The target is the cyclic di-GMP phosphodiesterase response regulator RpfG from Planctomycetota.

Target sequence: MVIKTPKPYELLIADDSRRFRETLRELLEPEEGLRLHEVESGEEAIEYAQDVKIDIVLLDMHMHVMTGLETLRELKCLDALRPCILITSEATEKLRQDALEADAWSVLSKPVYRAELRLTVSEALQDAYQNPGASDLGSVATGF

Starting minibinder sequence: HLNLTQAELEAIFEIAHKFLLKMQRKGKDISKEKFDAFYEKFKAKDPFLAQVFKDLFDKALKEEEAANPDFSEAKLYTKAFERVVDFLAKELDQ

Co-folded model of the target and the binder:
């Protein structure tokens, strides 16, 4: 569930697997509050984000040449406030720690389920661009 | 599979996933103390759904204890919680 706004949020998917990008698109496509963009590598993600307004990035960990974590670090140099979510088949304790230190918003493990992906994206956008006054969601999370 | 309406399943998942996400973003394990506080708040909101969650959690915790006797209590609680959230996400996709 993505928070509706007057203009859609621009979401970038960076993953070198066409099949997995299609999966993410299918899981996210029904959301009217999102416009999806796709690139095939970390290098393309960095270049694309410099030329196009991108509000949130989904990064696959295992991309050729640049890893998702390396890409995350570069994207944070460009815009420290833009949430980046790392997606990986092996979310080890060390990877989660490295991602947290690099200021990833969160780490998702494959397989990625629809409810999990949509809630994570919605929470990230709310946290980054919505006042803590979208606190109805934040209050629920804080209260638990 | 659970004997719950779709709305009930969504409610449990949303409550549990938000808490897990909060803990993960802080880089913290779910201690027994944090779990107990979460459960008491969940129970105050909806005693029925909280009990369904607790039953799932208790089963997952026993399985984690059996599989990983060397894990600390907080690590066992964290892994059990993650398993329940994953299970609920999978149930919603069906």
């Amino acid at each position: 569930m993505v928070i509706k706004t007057p203009k859609p949020y621009e979401l970038l998917i960076a993953d070198d697997s066409r099949r997995f990008r299609e999966t993410l698109r299918e899981l996210l496509e029904p959301e009217e509050g999102l416009r999806l963009h796709e690139v095939e590598s970390g290098e393309e993600a960095i270049e694309y984000a410099q030329d196009v307004k991108i509000d949130i990035v989904l990064l696959d960990m295992h991309m050729h040449v640049m890893t998702g974590l390396e890409t995350l670090r570069e994207l944070k140099c460009l815009d420290a406030l833009r949430p980046c979510i790392l997606i990986t088949s092996e979310a080890t304790e060390k990877l989660r720690q490295d991602a947290l230190e690099a200021d990833a918003w969160s780490v998702l493990s494959k397989p990625v389920y629809r409810a999990e992906l949509r809630l994570t994206v919605s929470e990230a956008l709310q946290d980054a661009y919505q006042n803590p006054g979208a606190s109805d969601l934040g209050s629920v999370a804080t209260g638990f | 599979h659970l004997n719950l309406t779709q709305a009930e399943l969504e409610a449990i998942f949303e409550i549990a996933h938000k808490f897990l996400l909060k803990m993960q973003r802080k880089g913290k394990d779910i201690s027994k103390e944090k779990f107990d506080a979460f459960y008491e708040k969940f129970k105050a909101k909806d005693p029925f759904l909280a009990q369904v969650f607790k039953d799932l959690f208790d089963k997952a915790l026993k399985e984690e204890e059996a599989a990983n006797p060397d894990f600390s209590e907080a690590k066992l609680y964290t892994k059990a919680f993650e398993r329940v959230v994953d299970f609920l996400a999978k149930e919603l996709d069906q």

All structures are models, and the effects on binding are computed estimates that have not been tested by experiment.

The first variant carries K75Q in helix 4 of the binder, and predicted binding is essentially unchanged. Glutamine gives up the salt bridge to target E93, which suggests that this ion pair contributes little. The starting sequence remains the working design.

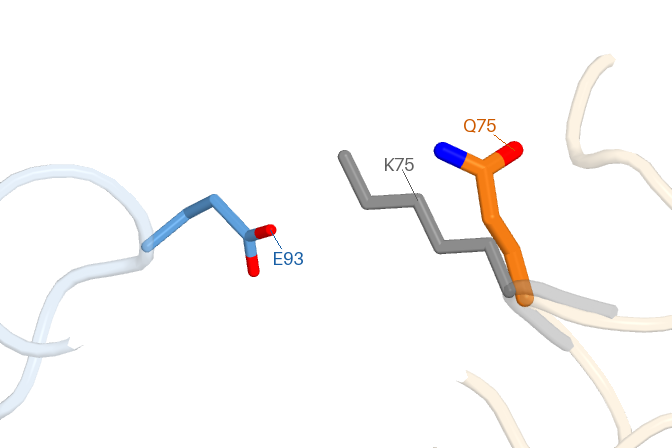
K75Q near target E93, with the old side chain in gray, the new one in orange and the target in blue. Throughout, dashed lines are the polar contacts of just the one model drawn; the discussion ignores those that don't recur across predictions.

The replacement K18W, in helix 1, is strongly disfavored by the calculation. The lysine lies against target L119, L137 and A141 and forms a salt bridge with E123. The tryptophan variant cannot be placed reliably on the target, so lost charge and excess bulk are only plausible explanations.

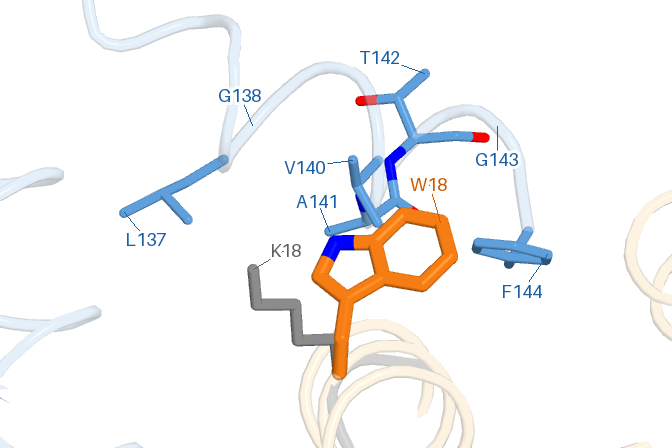
K18W superimposed on the earlier design's pose, with target residues L137 to F144.

Together, I15G and D86N improve predicted binding. Glycine at position 15 in helix 1 gives up most of the isoleucine's contact with target F144, while asparagine in helix 4 removes a negative charge near target E116 and only grazes Y113. Relief of repulsion is a likely reason, although neither replacement is tested alone. Both enter the working design.

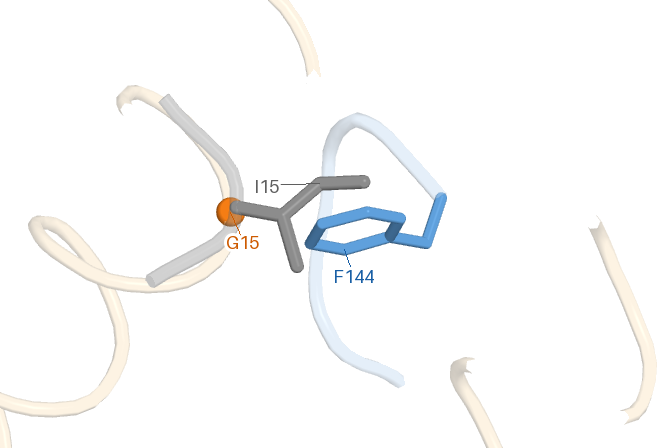
I15G with target F144.

A variant combining F42W and A89I is predicted to bind far worse. In helix 2, tryptophan loses the phenylalanine's contact with target F144; in helix 4, isoleucine reaches target E116 as well as Y113. The binder shifts, and its D93 loses a hydrogen bond to the backbone of target R114, suggesting that one or both larger side chains fit poorly.

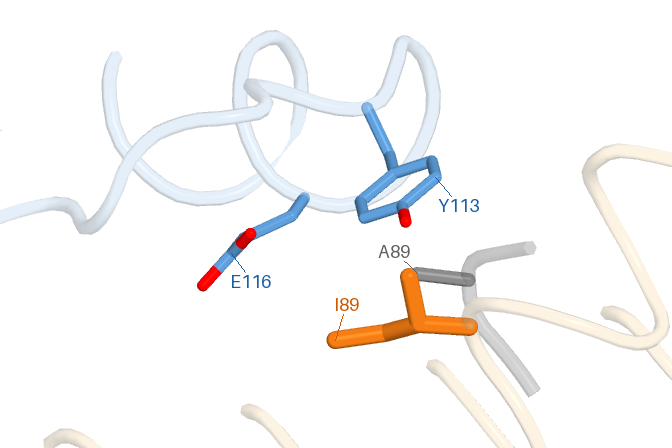
A89I with target Y113 and E116.

With F13Q and K41Y, predicted binding is greatly reduced. The F13 ring in helix 1 rests against target A115 and E116, which polar glutamine hardly engages. The tyrosine in helix 2 gains contact with target A141 and F144, but binder K18 loses its salt bridge and binder L21 leaves target W105. These losses apparently outweigh the gain.

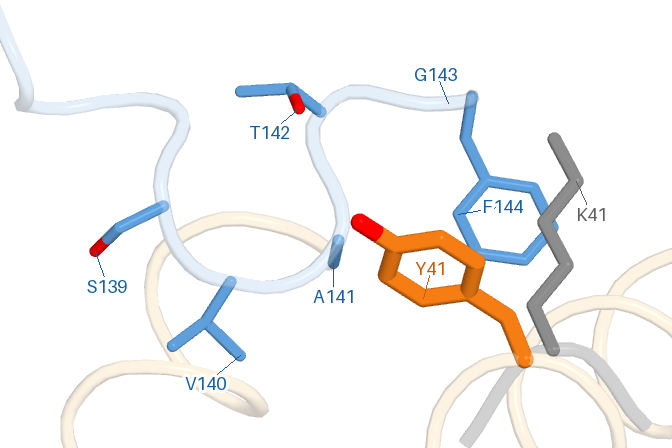
K41Y with target residues S139 to F144.

The pair F13W and K90T is predicted to destabilize the complex severely. Tryptophan keeps target A115 and E116 and adds L119, while threonine in helix 4, like lysine, meets target Y113. However, binder L92 loses target A115, and binder K18 fits less closely against target E123. The larger ring may disturb its neighbors, though the threonine could also be responsible.

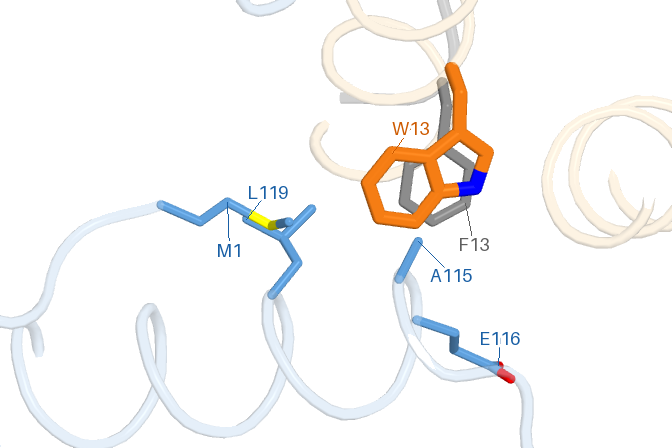
F13W with target M1, A115, E116 and L119.

Introducing A16S and D93L is expected to give a much weaker binder. Position 16 in helix 1 only brushes target F144 with either side chain. Leucine at the end of helix 4 retains target Y113 but loses R114, including the backbone hydrogen bond. A hydrocarbon side chain cannot accept such a bond, which offers one explanation, although a cost from the serine cannot be excluded.

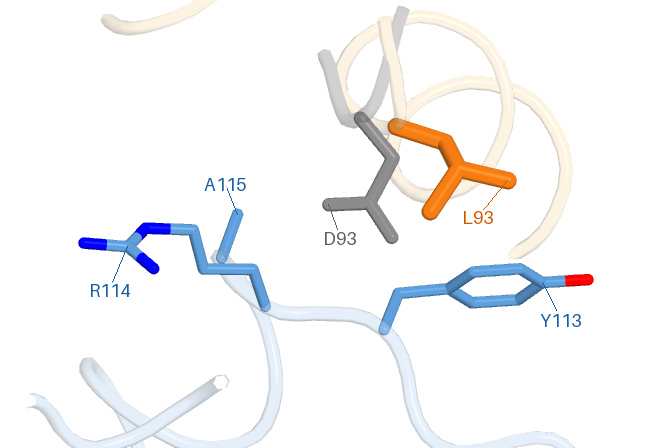
D93L with target Y113, R114 and A115.

When F13Q is paired with F38I, predicted binding is reduced. Glutamine again makes little contact with target A115 and E116, and binder L92 also loses A115. Isoleucine in helix 2 gives up target F144 and scarcely reaches G143. Removing either aromatic ring could account for the result.

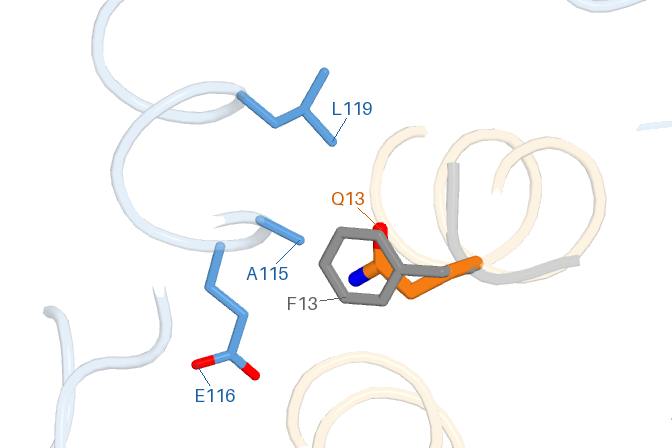
F13Q with target A115, E116 and L119.

The single replacement F19A is strongly disfavored by the calculation. Neither side chain at this helix 1 position makes a persistent target contact, so the contacts do not explain the outcome. The phenylalanine may instead support the binder's own fold.

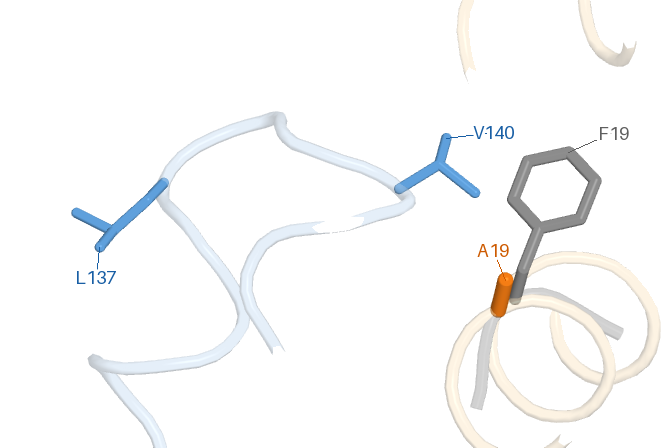
F19A with target L137 and V140.

K22A and K26E together leave predicted binding about the same and are not retained. Alanine loses most of the contact with target L137, and position 26 stays at the fringe of target L100 despite its reversed charge. Both helix 1 lysines therefore appear peripheral.

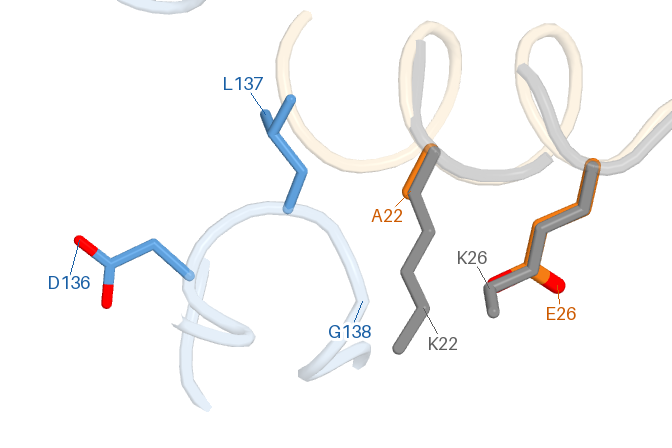
K22A and K26E with target D136, L137 and G138.

On its own, F13L is predicted to bind worse. Leucine meets target L119 instead of A115 and E116, and binder K18 loses its own contact with L119. Hydrophobicity alone seems insufficient here; the size and flat shape of phenylalanine probably suit this part of the target helix.

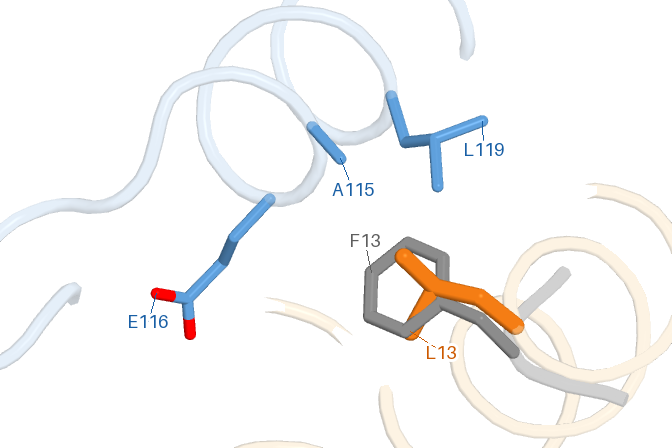
F13L with target A115, E116 and L119.

For the variant with L21F and D93E, predicted binding is sharply reduced. The leucine in helix 1 sits against target W105 and E123, whereas phenylalanine meets S106 instead, and nearby binder R25 loses its salt bridge to target D127. Glutamate at position 93 keeps the contact with target Y113 and the hydrogen bond to R114, though it lies less closely against the latter. A poor fit of the ring beside W105 is plausible, but the two effects are not separated.

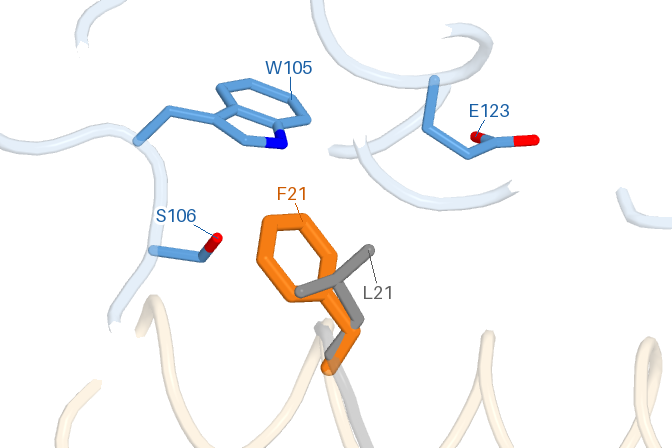
L21F with target W105, S106 and E123.

N86R is predicted to stabilize the complex and joins the working design. Whereas asparagine only grazes target Y113, arginine lies along Y113 and E116, forms a salt bridge with E116 and donates hydrogen bonds to the target backbone at S109 and P111. Its length and positive charge appear to turn a site of repulsion in the starting design into one of attraction.

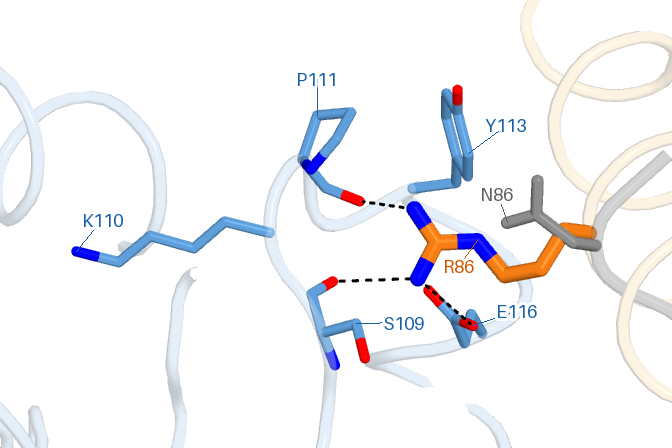
N86R with target S109, K110, P111, Y113 and E116.

A variant carrying H17M and D58E is expected to be a stronger binder, and both replacements are carried forward. Methionine in helix 1 touches the same target residues as histidine, E116 and L119, while position 58 in helix 3 has no lasting target contact before or after. The contacts alone thus leave the gain unexplained. One possibility is that flexible, nonpolar methionine conforms better to L119 than the polar imidazole ring does.

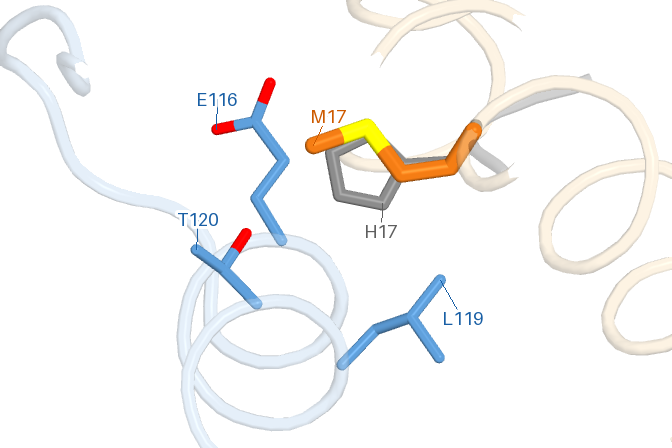
H17M with target E116, L119 and T120.

Combining I12Y with K45F reduces predicted binding. Position 12 in helix 1 does not consistently reach the target as either residue. In helix 2, phenylalanine keeps the lysine's contact with target F144 and adds G143, so no lost contact accounts for the result. The tyrosine may fit poorly within the binder, or the lysine's charge may be missed.

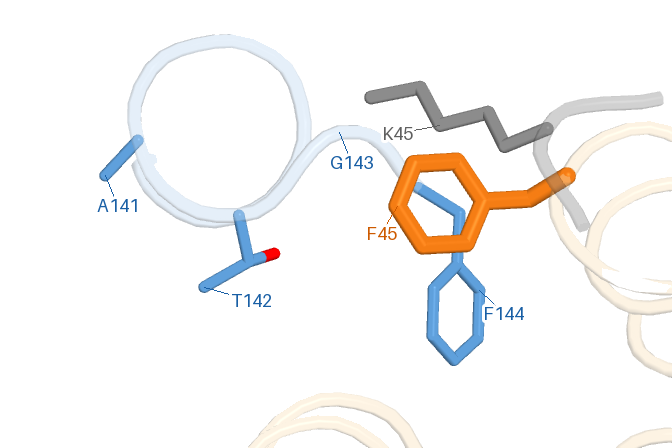
K45F with target residues A141 to F144.

With G15D and A16F in helix 1, predicted binding is effectively unchanged, and the working design stays as it is. Neither position engages the target steadily before or after, and binder A89 loses its contact with target E116 at no evident cost. Added charge and bulk seem to be tolerated here because they lie outside the main interface.

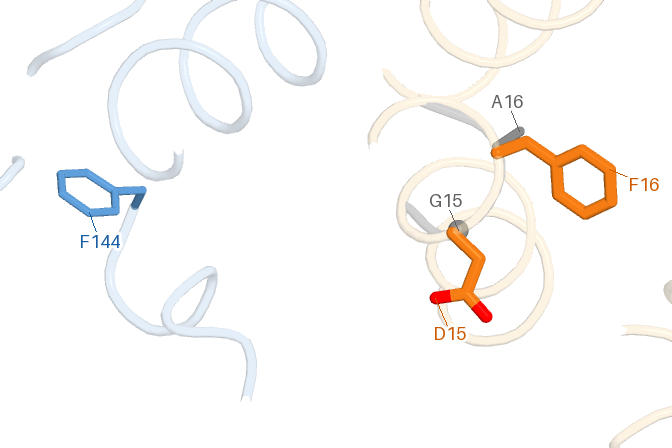
G15D and A16F with target F144.

K45R is neither favored nor disfavored by the calculation and is not adopted. Arginine preserves the positive charge but leaves target F144 and makes only glancing contact with A141. The contact between this binder position and the target's last residue therefore appears dispensable.

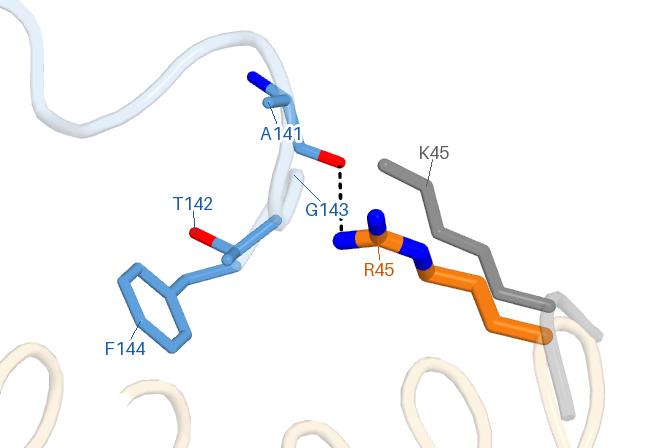
K45R with target residues A141 to F144.

The helix 1 replacements K18Y and R25L are together predicted to destabilize the complex greatly. Tyrosine abandons target L119 and the salt bridge with E123 for the target's C-terminal loop, where it forms hydrogen bonds to the backbone of L137 and G138. Leucine still touches target W105 but loses the arginine's hydrogen bond to that residue's backbone and its salt bridge with D127. The new loop contacts apparently cannot compensate for leaving both acidic residues without these partners.

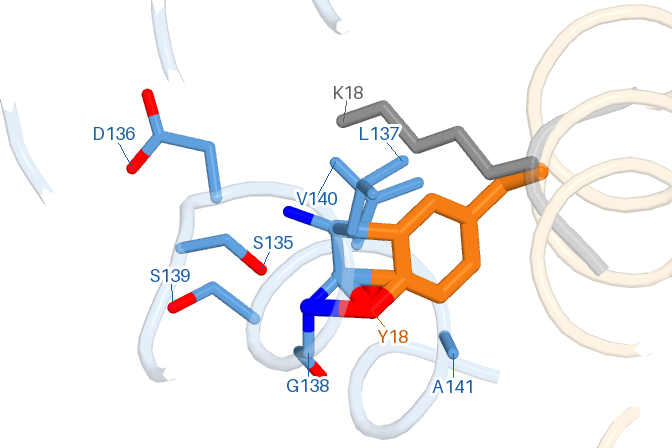
K18Y with target residues S135 to A141.

The variant with R25G and L92K is predicted to bind worse. Glycine loses all of the arginine's interactions with target W105 and D127, and it is also a poor helix former. Lysine in helix 4 maintains the leucine's contact with target A115 but brings a charge toward a nonpolar side chain. The lost arginine interactions are the more visible change, although either replacement may contribute.

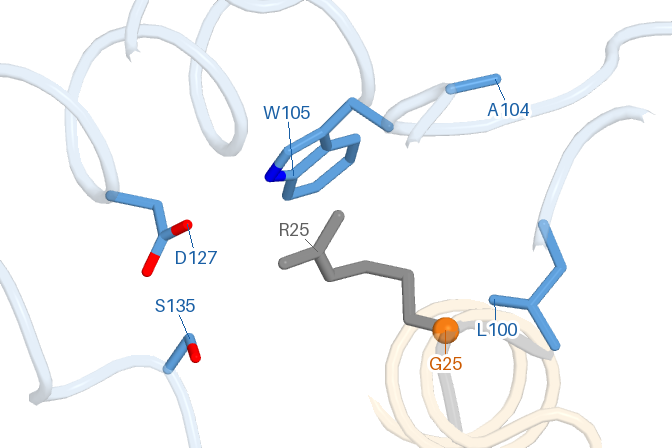
R25G with target L100, A104, W105, D127 and S135.

The best design overall carries I15G, H17M, D58E and D86R, the last reached by way of asparagine. It is predicted to bind far better than the starting design, and its interface is modeled with confidence.

Final minibinder sequence: HLNLTQAELEAIFEGAMKFLLKMQRKGKDISKEKFDAFYEKFKAKDPFLAQVFKDLFEKALKEEEAANPDFSEAKLYTKAFERVVRFLAKELDQ

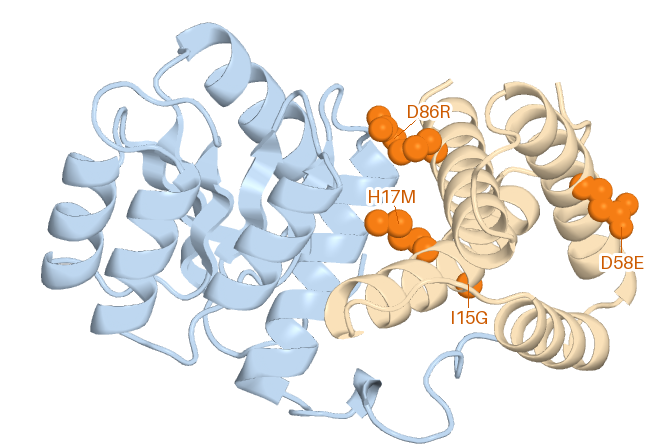
The final complex, with the target in pale blue, the binder in pale orange and the side chains that differ from the start as orange spheres.

The predictions favor a binder that sets helices 1 and 4 against the target segment from Y113 to D127 and the neighboring W105. On helix 1, they favor phenylalanine at position 13 over target A115, E116 and L119, and probably methionine at 17 against L119 and leucine at 21 beside W105. Around these nonpolar contacts, long basic side chains match the target's acidic residues: binder K18 pairs with E123, R25 with D127 and R86 with E116, and both arginines also form hydrogen bonds to the target backbone. Arginine at 86 is the one gain established by a single replacement. On helix 4, the favored designs also retain a small residue at 89 against target Y113, leucine at 92 against A115 and aspartate at 93 to bond with the backbone of R114.

The calculations argue against a negative charge at binder position 86, loss of the basic residues at 18 and 25, and a polar, smaller or larger substitute for F13. Extra bulk at 21 or 89 is also suspect, although much of this evidence comes from paired replacements. Binder F19 is best kept even though it has no steady partner on the target. By contrast, the salt bridge to target E93 appears optional, and added contacts with the target's C-terminal loop bring no predicted gain in the variants that make them.